How can a helical binder grip a surface made largely of polar loops? This site on a cupin domain from Paludibacterium presents acids, arginines, histidines and exposed backbone, all of which give up water when a partner arrives. The binding outcomes here, like the complexes behind them, are predicted by computation and have not been measured.

Target: MTAFVLHTLPAAGRLQEPDTDHVLATVRASQLLLINLVPGSYAFESHAHSEYLLCLSGTLVLEDDAGGQAAAQVGEMIEIPPGLRHRFAPTSDAVIVTVAQNG

Starting minibinder: NIKIIILIEIANLIEEAIIIIKNLKELNEIEQRQQQQQQQGQQQEGELTPAEIERNRKRRQDRLMRTLDNLRKAYRELAAQ

Structure prediction before any mutation:
């Protein structure tokens, strides 16, 4: 028997180990990730493809390596273009869902 | 054309794996630099603790493993065409 599945993402997100990628789904090569972001220091990284980060609770803040910042409140999404070096700002405290695009 | 779509996905997964490996190399370089700075009695704002470095490393390693798993799956799908 199969049934509908409800994901109560803000609450479920806060239950996850901080700063880890929890895979909700895989669609072909792209992944839907749930992440519990807590304040702290993060290293810069980049990706070969766009990433989309949806803020579900709290505040998501990204910074690039040239002094640029973007912030998302609940219901807002940040798109990280391919190749942009970025990190979560130390003040980020949020539950987010990300879409890692691979195609 | 499904074969072309799968081939594009494979190329994209390879590119992603390469960049994740680069990110891991940079993280190792950050760790080494911070250890040298600490031996010289220097502290800089925005420095990562050893625990933060390990969390960043694990997250990148986990993403690399998922990327490689997706690459294997894409190869199996291509072979089934």
């Amino acid at each position: 028997m199969t049934a509908f599945v409800l994901h109560t993402l803000p609450a479920a997100g806060r239950l996850q180990e901080p700063d880890t990628d929890h895979v909700l789904a895989t669609v072909r090569a792209s992944q839907l990730l749930l992440i519990n972001l807590v304040p702290g220091s993060y290293a810069f990284e980049s990706h070969a493809h766009s990433e989309y980060l949806l803020c579900l609770s709290g505040t998501l803040v990204l910074e690039d390596d040239a002094g640029g910042q973007a912030a998302a409140q609940v219901g807002e999404m940040i798109e990280i273009p391919p190749g942009l070096r970025h990190r979560f700002a130390p003040t980020s405290d949020a539950v987010i869902v990300t879409v890692a695009q691979n195609g | 054309n499904i074969k072309i779509i799968i081939l594009i996905e494979i190329a994209n997964l390879i590119e992603e794996a390469i960049i994740i490996i680069k990110n891991l190399k940079e993280l190792n370089e950050i760790e080494q630099r911070q250890q040298q700075q600490q031996q010289q009695g220097q502290q800089q704002e925005g420095e990562l603790t050893p625990a933060e470095i390990e969390r960043n490393r694990k997250r990148r390693q986990d993403r690399l493993m998922r990327t490689l798993d997706n690459l294997r799956k894409a190869y199996r799908e291509l072979a089934a065409q």

The binder has two helices joined by a loop. Every swap is in the binder, and each step is compared with the baseline, the best design so far.

## Step 1: Three polar positions

Problem: Binder E26 pairs with target R85, N56 hydrogen-bonds to target A43's backbone, and R63 engages target H47 and E51. What do E26D, N56K and R63K do together?

Solution: Predicted affinity decreases sharply, and no reliable pose emerges. Charges are conserved at 26 and 63, but reach and hydrogen-bond geometry change. No single swap can be blamed.

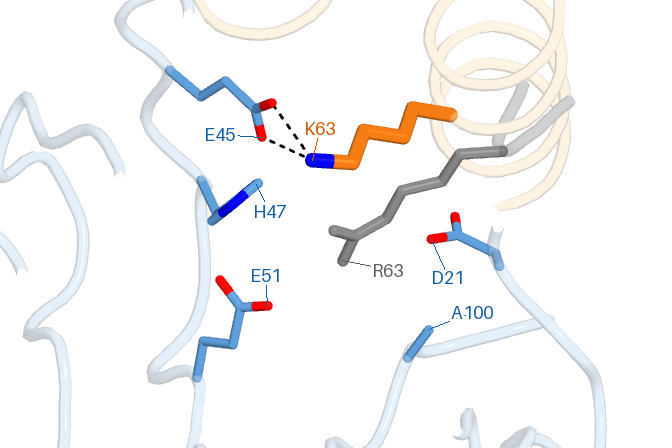
R63K near target H47 and E51, with the old side chain gray, the new one orange and target residues blue. Throughout, dashed lines are the polar contacts of just the one model drawn; a bond that most other predictions lack is treated as absent in the text.

## Step 2: The connecting loop

Problem: Binder L48 rests against target S41 and Y42. How does L48V fare?

Solution: It is predicted to be harmful, leaving the binder's placement uncertain. Valine may be too short to cover this patch.

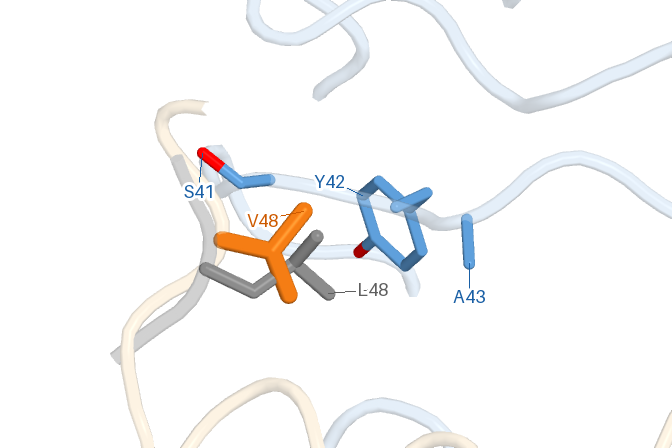
L48V beside target S41, Y42 and A43.

## Step 3: Glycine at 63

Problem: R63, on helix 2, hydrogen-bonds to and lies against target H47 while forming a salt bridge with target E51. What follows from R63G?

Solution: Predicted affinity decreases, with no dependable pose. Glycine has no side chain for these interactions and may also loosen the helix.

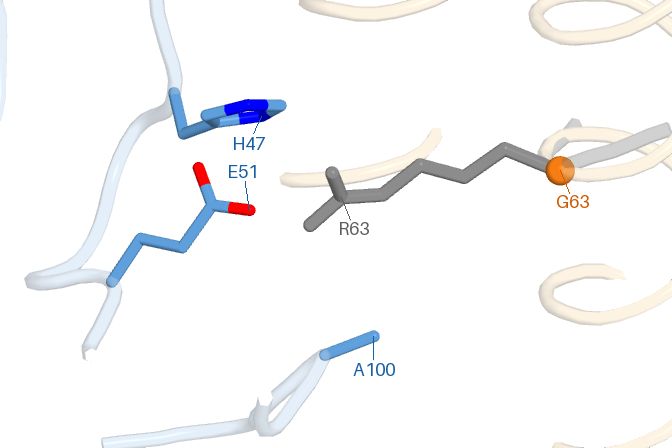
R63G with target H47, E51 and A100.

## Step 4: Aromatics and leucine

Problem: Binder L13 touches target A29 and N102, while E16 and N70 hydrogen-bond to the backbone of target A48 and A29, respectively. What about L13Y, E16F and N70L?

Solution: The set is predicted to be very harmful, and the complex is unresolved. Crowding or lost hydrogen bonds could be responsible.

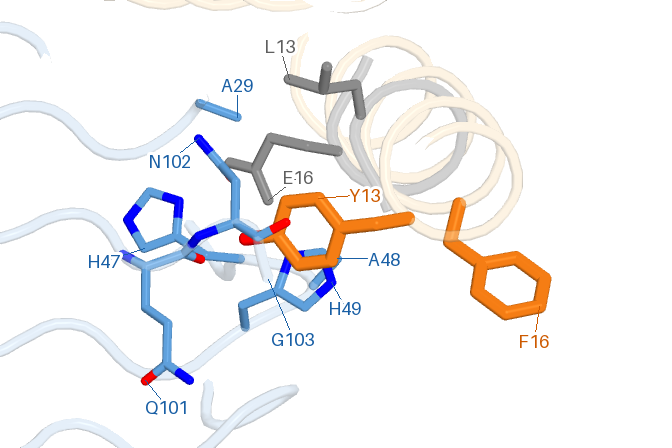
E16F and L13Y, overlaid on the earlier design's pose, near target A29, A48, H49 and N102.

## Step 5: The amide at 23

Problem: N23, on helix 1, lies against target E45 and hydrogen-bonds to target S46's backbone. What does N23Q change?

Solution: Predicted affinity decreases steeply, without a trustworthy pose. The extra methylene probably carries the amide past its backbone partner.

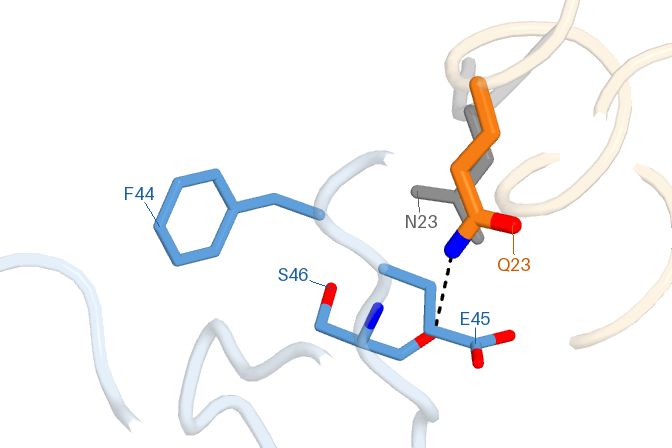
N23Q beside target F44, E45 and S46.

## Step 6: Charge at 26

Problem: E26, on helix 1, forms a salt bridge with target R85. What is the effect of E26K?

Solution: The swap is predicted to be harmful, and the model cannot place the binder firmly. Lysine likely turns attraction into repulsion.

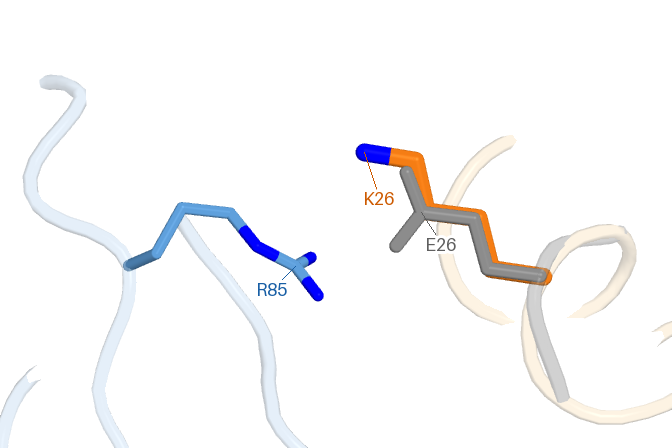
E26K with target R85.

## Step 7: The amide at 56

Problem: N56, on helix 2, hydrogen-bonds to target A43's backbone. What does N56Q change?

Solution: Predicted affinity increases greatly, making this the baseline. Q56 bonds to the backbone of both target S41 and A43 and lies against target Y42. Binder R55 gains contact with target P18, while binder L48 loses Y42. The longer amide seems to span this loop better.

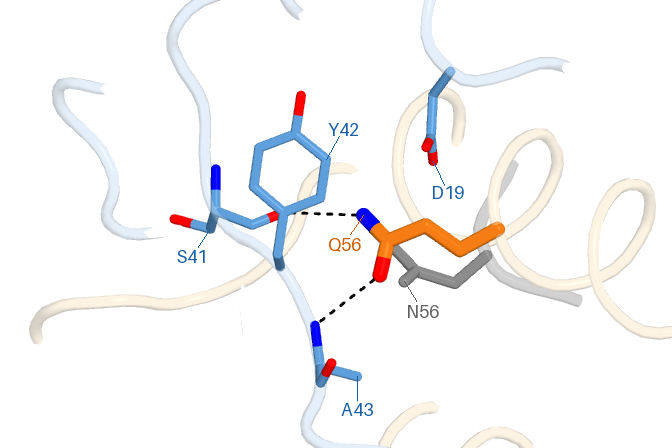
N56Q with target D19, S41, Y42 and A43.

## Step 8: Three charged positions

Problem: Binder E16 now only grazes target A48, H49 and N102. E52 contacts target G40 and bonds to S41's backbone, and R59 pairs with target D19 and E45. How do E16L, E52T and R59H fare?

Solution: Predicted affinity decreases heavily, and no convincing pose remains. Short, mostly neutral histidine probably serves the target's acids poorly, though the other swaps may contribute.

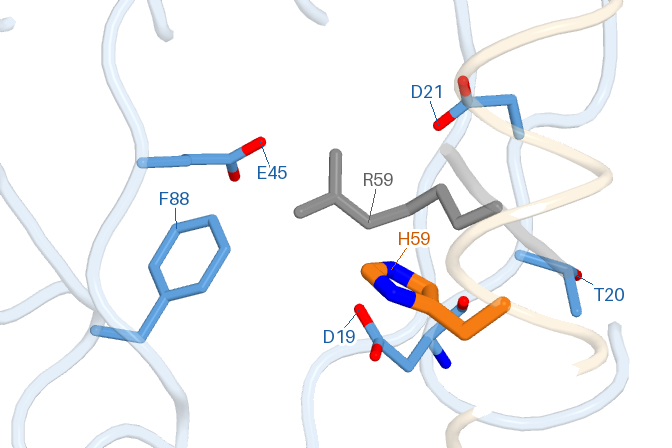
R59H, overlaid on the earlier design's pose, near target D19, D21 and E45.

## Step 9: Along helix 1

Problem: Binder I19 sits against target H47 and A48, while I18 and Q37 make no lasting contact. What do I18K, I19V and Q37R do?

Solution: Together they are predicted to be helpful, and all enter the baseline. V19 keeps the same partners, and K18 and R37 stay clear of the target. The contacts neither explain the gain nor single out a swap.

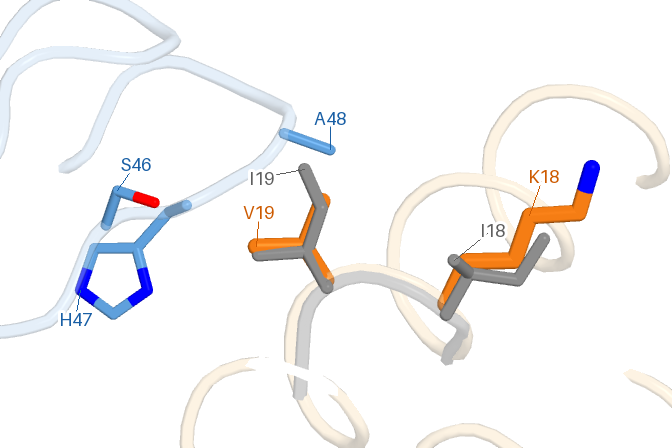
I19V and I18K with target S46, H47 and A48.

## Step 10: Position 51

Problem: Binder A51, on helix 2, has no stable target contact. Does A51E matter?

Solution: It is predicted to be harmless but no better, so the baseline stands. The glutamate also finds no partner, presumably facing water.

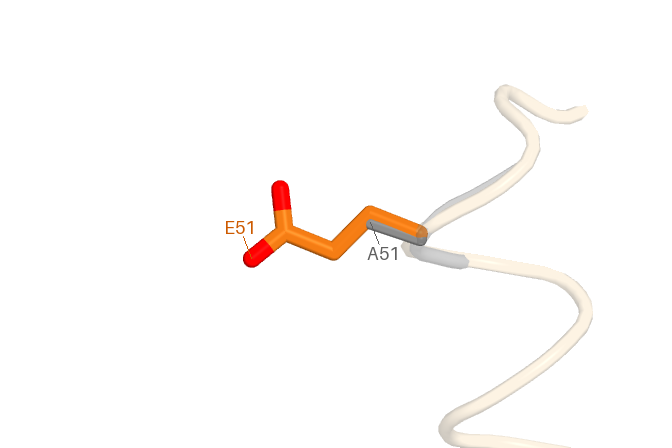
A51E, with no target residue near enough to draw.

## Step 11: Positions 12, 23 and 27

Problem: Binder N12 touches target H49 and G103, N23 meets target E45 and S46, and L27 brushes target A43. What follows from N12P, N23Q and L27I?

Solution: Predicted affinity decreases sharply, leaving the pose in doubt. Given step 5, N23Q could suffice, although proline may also disturb helix 1.

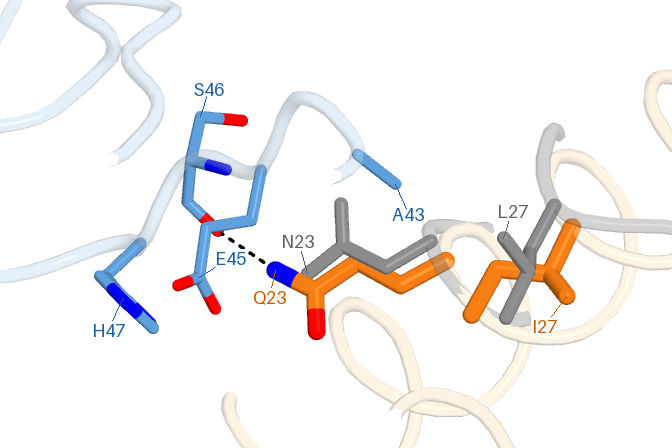
N23Q and L27I near target A43, E45, S46 and H47.

## Step 12: Threonine at 52

Problem: E52, on helix 2, touches target S41 and hydrogen-bonds to its backbone. What does E52T do alone?

Solution: It is predicted to be harmful. T52 hardly reaches S41 and the hydrogen bond disappears, suggesting that length matters here.

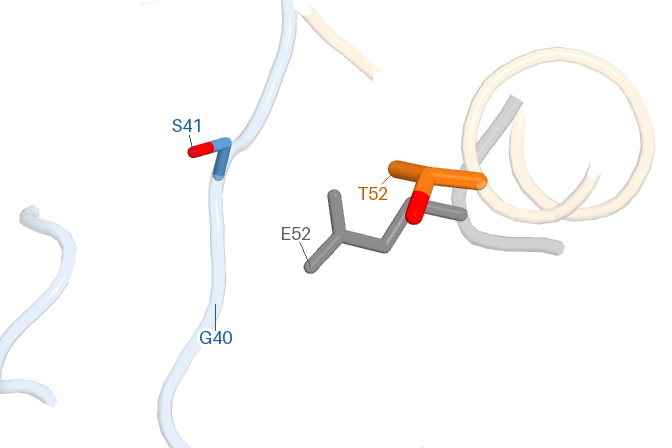
E52T beside target G40 and S41.

## Step 13: Proline at 15

Problem: E15, on helix 1, leans on target A48. What happens with E15P?

Solution: Predicted affinity is about unchanged, and the swap is not kept. P15 only skims A48, so that contact appears to matter little. The contacts do not show why the helix tolerates proline.

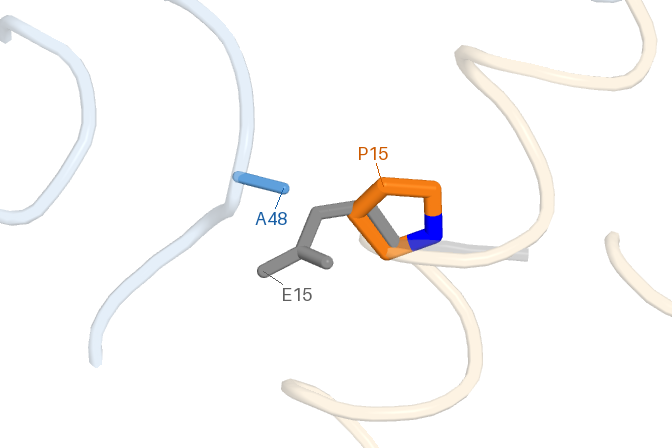
E15P with target A48.

## Step 14: Position 75

Problem: Y75, on helix 2, has no persistent target contact. Does Y75R matter?

Solution: The swap is predicted to be neutral and is set aside. R75 likewise stays off the target, which probably explains the indifference.

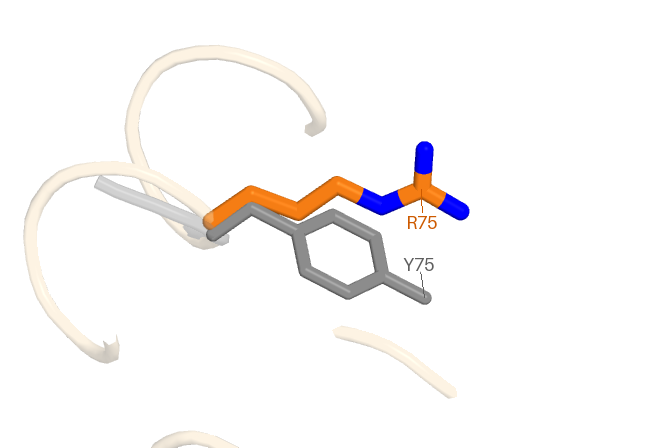
Y75R, with no target residue within drawing range.

## Step 15: Alanine at 70

Problem: N70, on helix 2, touches target A29 and hydrogen-bonds to its backbone. How does N70A fare?

Solution: Predicted affinity increases, and A70 joins the baseline. It makes no lasting target contact, so the contacts do not explain the gain. Alanine's preference for helices may outweigh the lost bond.

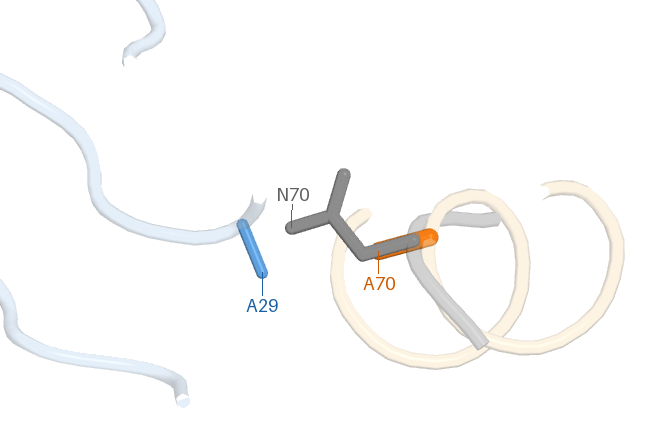
N70A beside target A29.

## Step 16: Both helices

Problem: Binder V19 contacts target H47 and A48, L27 grazes target A43, and E77 now has no steady partner. What do V19I, L27Q and E77D do?

Solution: They are predicted to be very harmful, with no credible pose. The cause is unclear, particularly as earlier baselines accommodated I19.

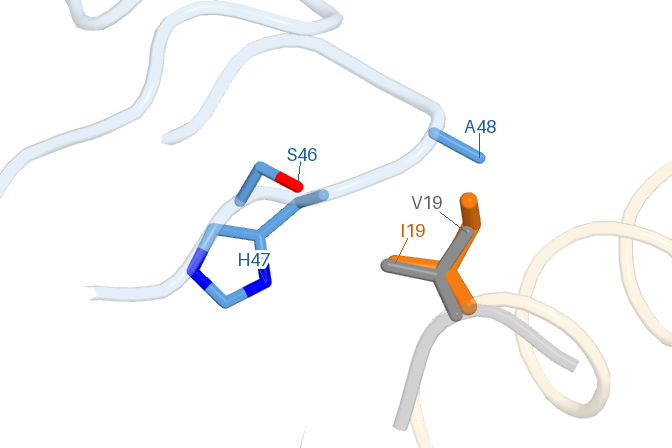
V19I with target S46, H47 and A48.

## Step 17: Positions 19, 23 and 56

Problem: Binder V19 meets target H47 and A48, N23 meets target E45 and S46, and Q56 spans target S41 to A43. What about V19I, N23D and Q56N?

Solution: Predicted affinity decreases greatly. I19 and D23 keep their partners, D23 adds a salt bridge to target R85, and binder E16 gains contacts with target H47 and H49. However, N56 retains only A43, binder N12 loses H49, and binder R60 loses its salt bridge to target E45. Undoing step 7 is a plausible cause, as is placing an acid beside E45.

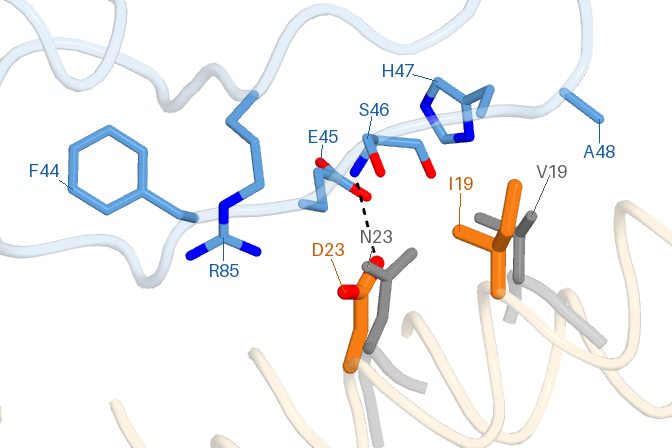
N23D and V19I near target E45, S46, H47, A48 and R85.

## What this target wants

The best design is the step 15 baseline, carrying I18K, I19V, Q37R, N56Q and N70A. Its predicted affinity is far above the start's, and its modelled interface is confident.

Final design: NIKIIILIEIANLIEEAKVIIKNLKELNEIEQRQQQRQQQGQQQEGELTPAEIERQRKRRQDRLMRTLDALRKAYRELAAQ

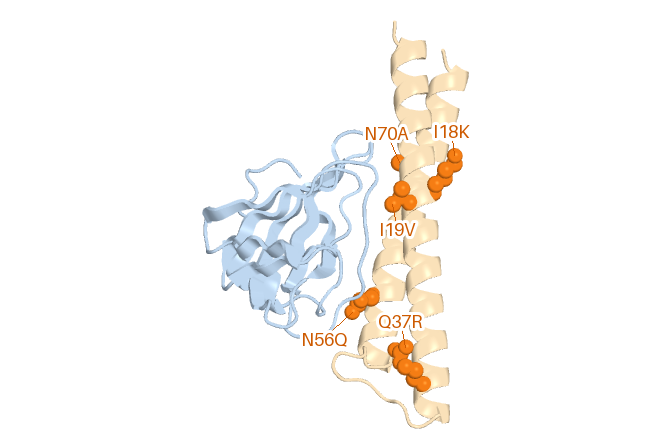
The final complex, with the target pale blue, the binder pale orange and side chains changed from the start as orange spheres.

The predictions favor polar side chains of the right length along the target's S41 to S46 backbone: glutamine at binder 56, asparagine at 23 and glutamate at 52. They also favor complementary charge, with binder E26 facing target R85 and binder R63 reaching target H47 and E51. Binder R55, R59, R60 and R66 pair with target D19, D21 and E45, though none was tested alone.

Among nonpolar contacts, the predictions favor leucine at binder 48 against target S41 and Y42. Valine at 19 fits against target H47 and A48, but its benefit was never isolated. Alanine is preferred to asparagine at 70, while 15, 51 and 75 tolerate the swaps tried.

The predictions argue against lengthening binder 23, shortening 48, 52 or 56, reversing the charge at 26, and removing the side chain at 63.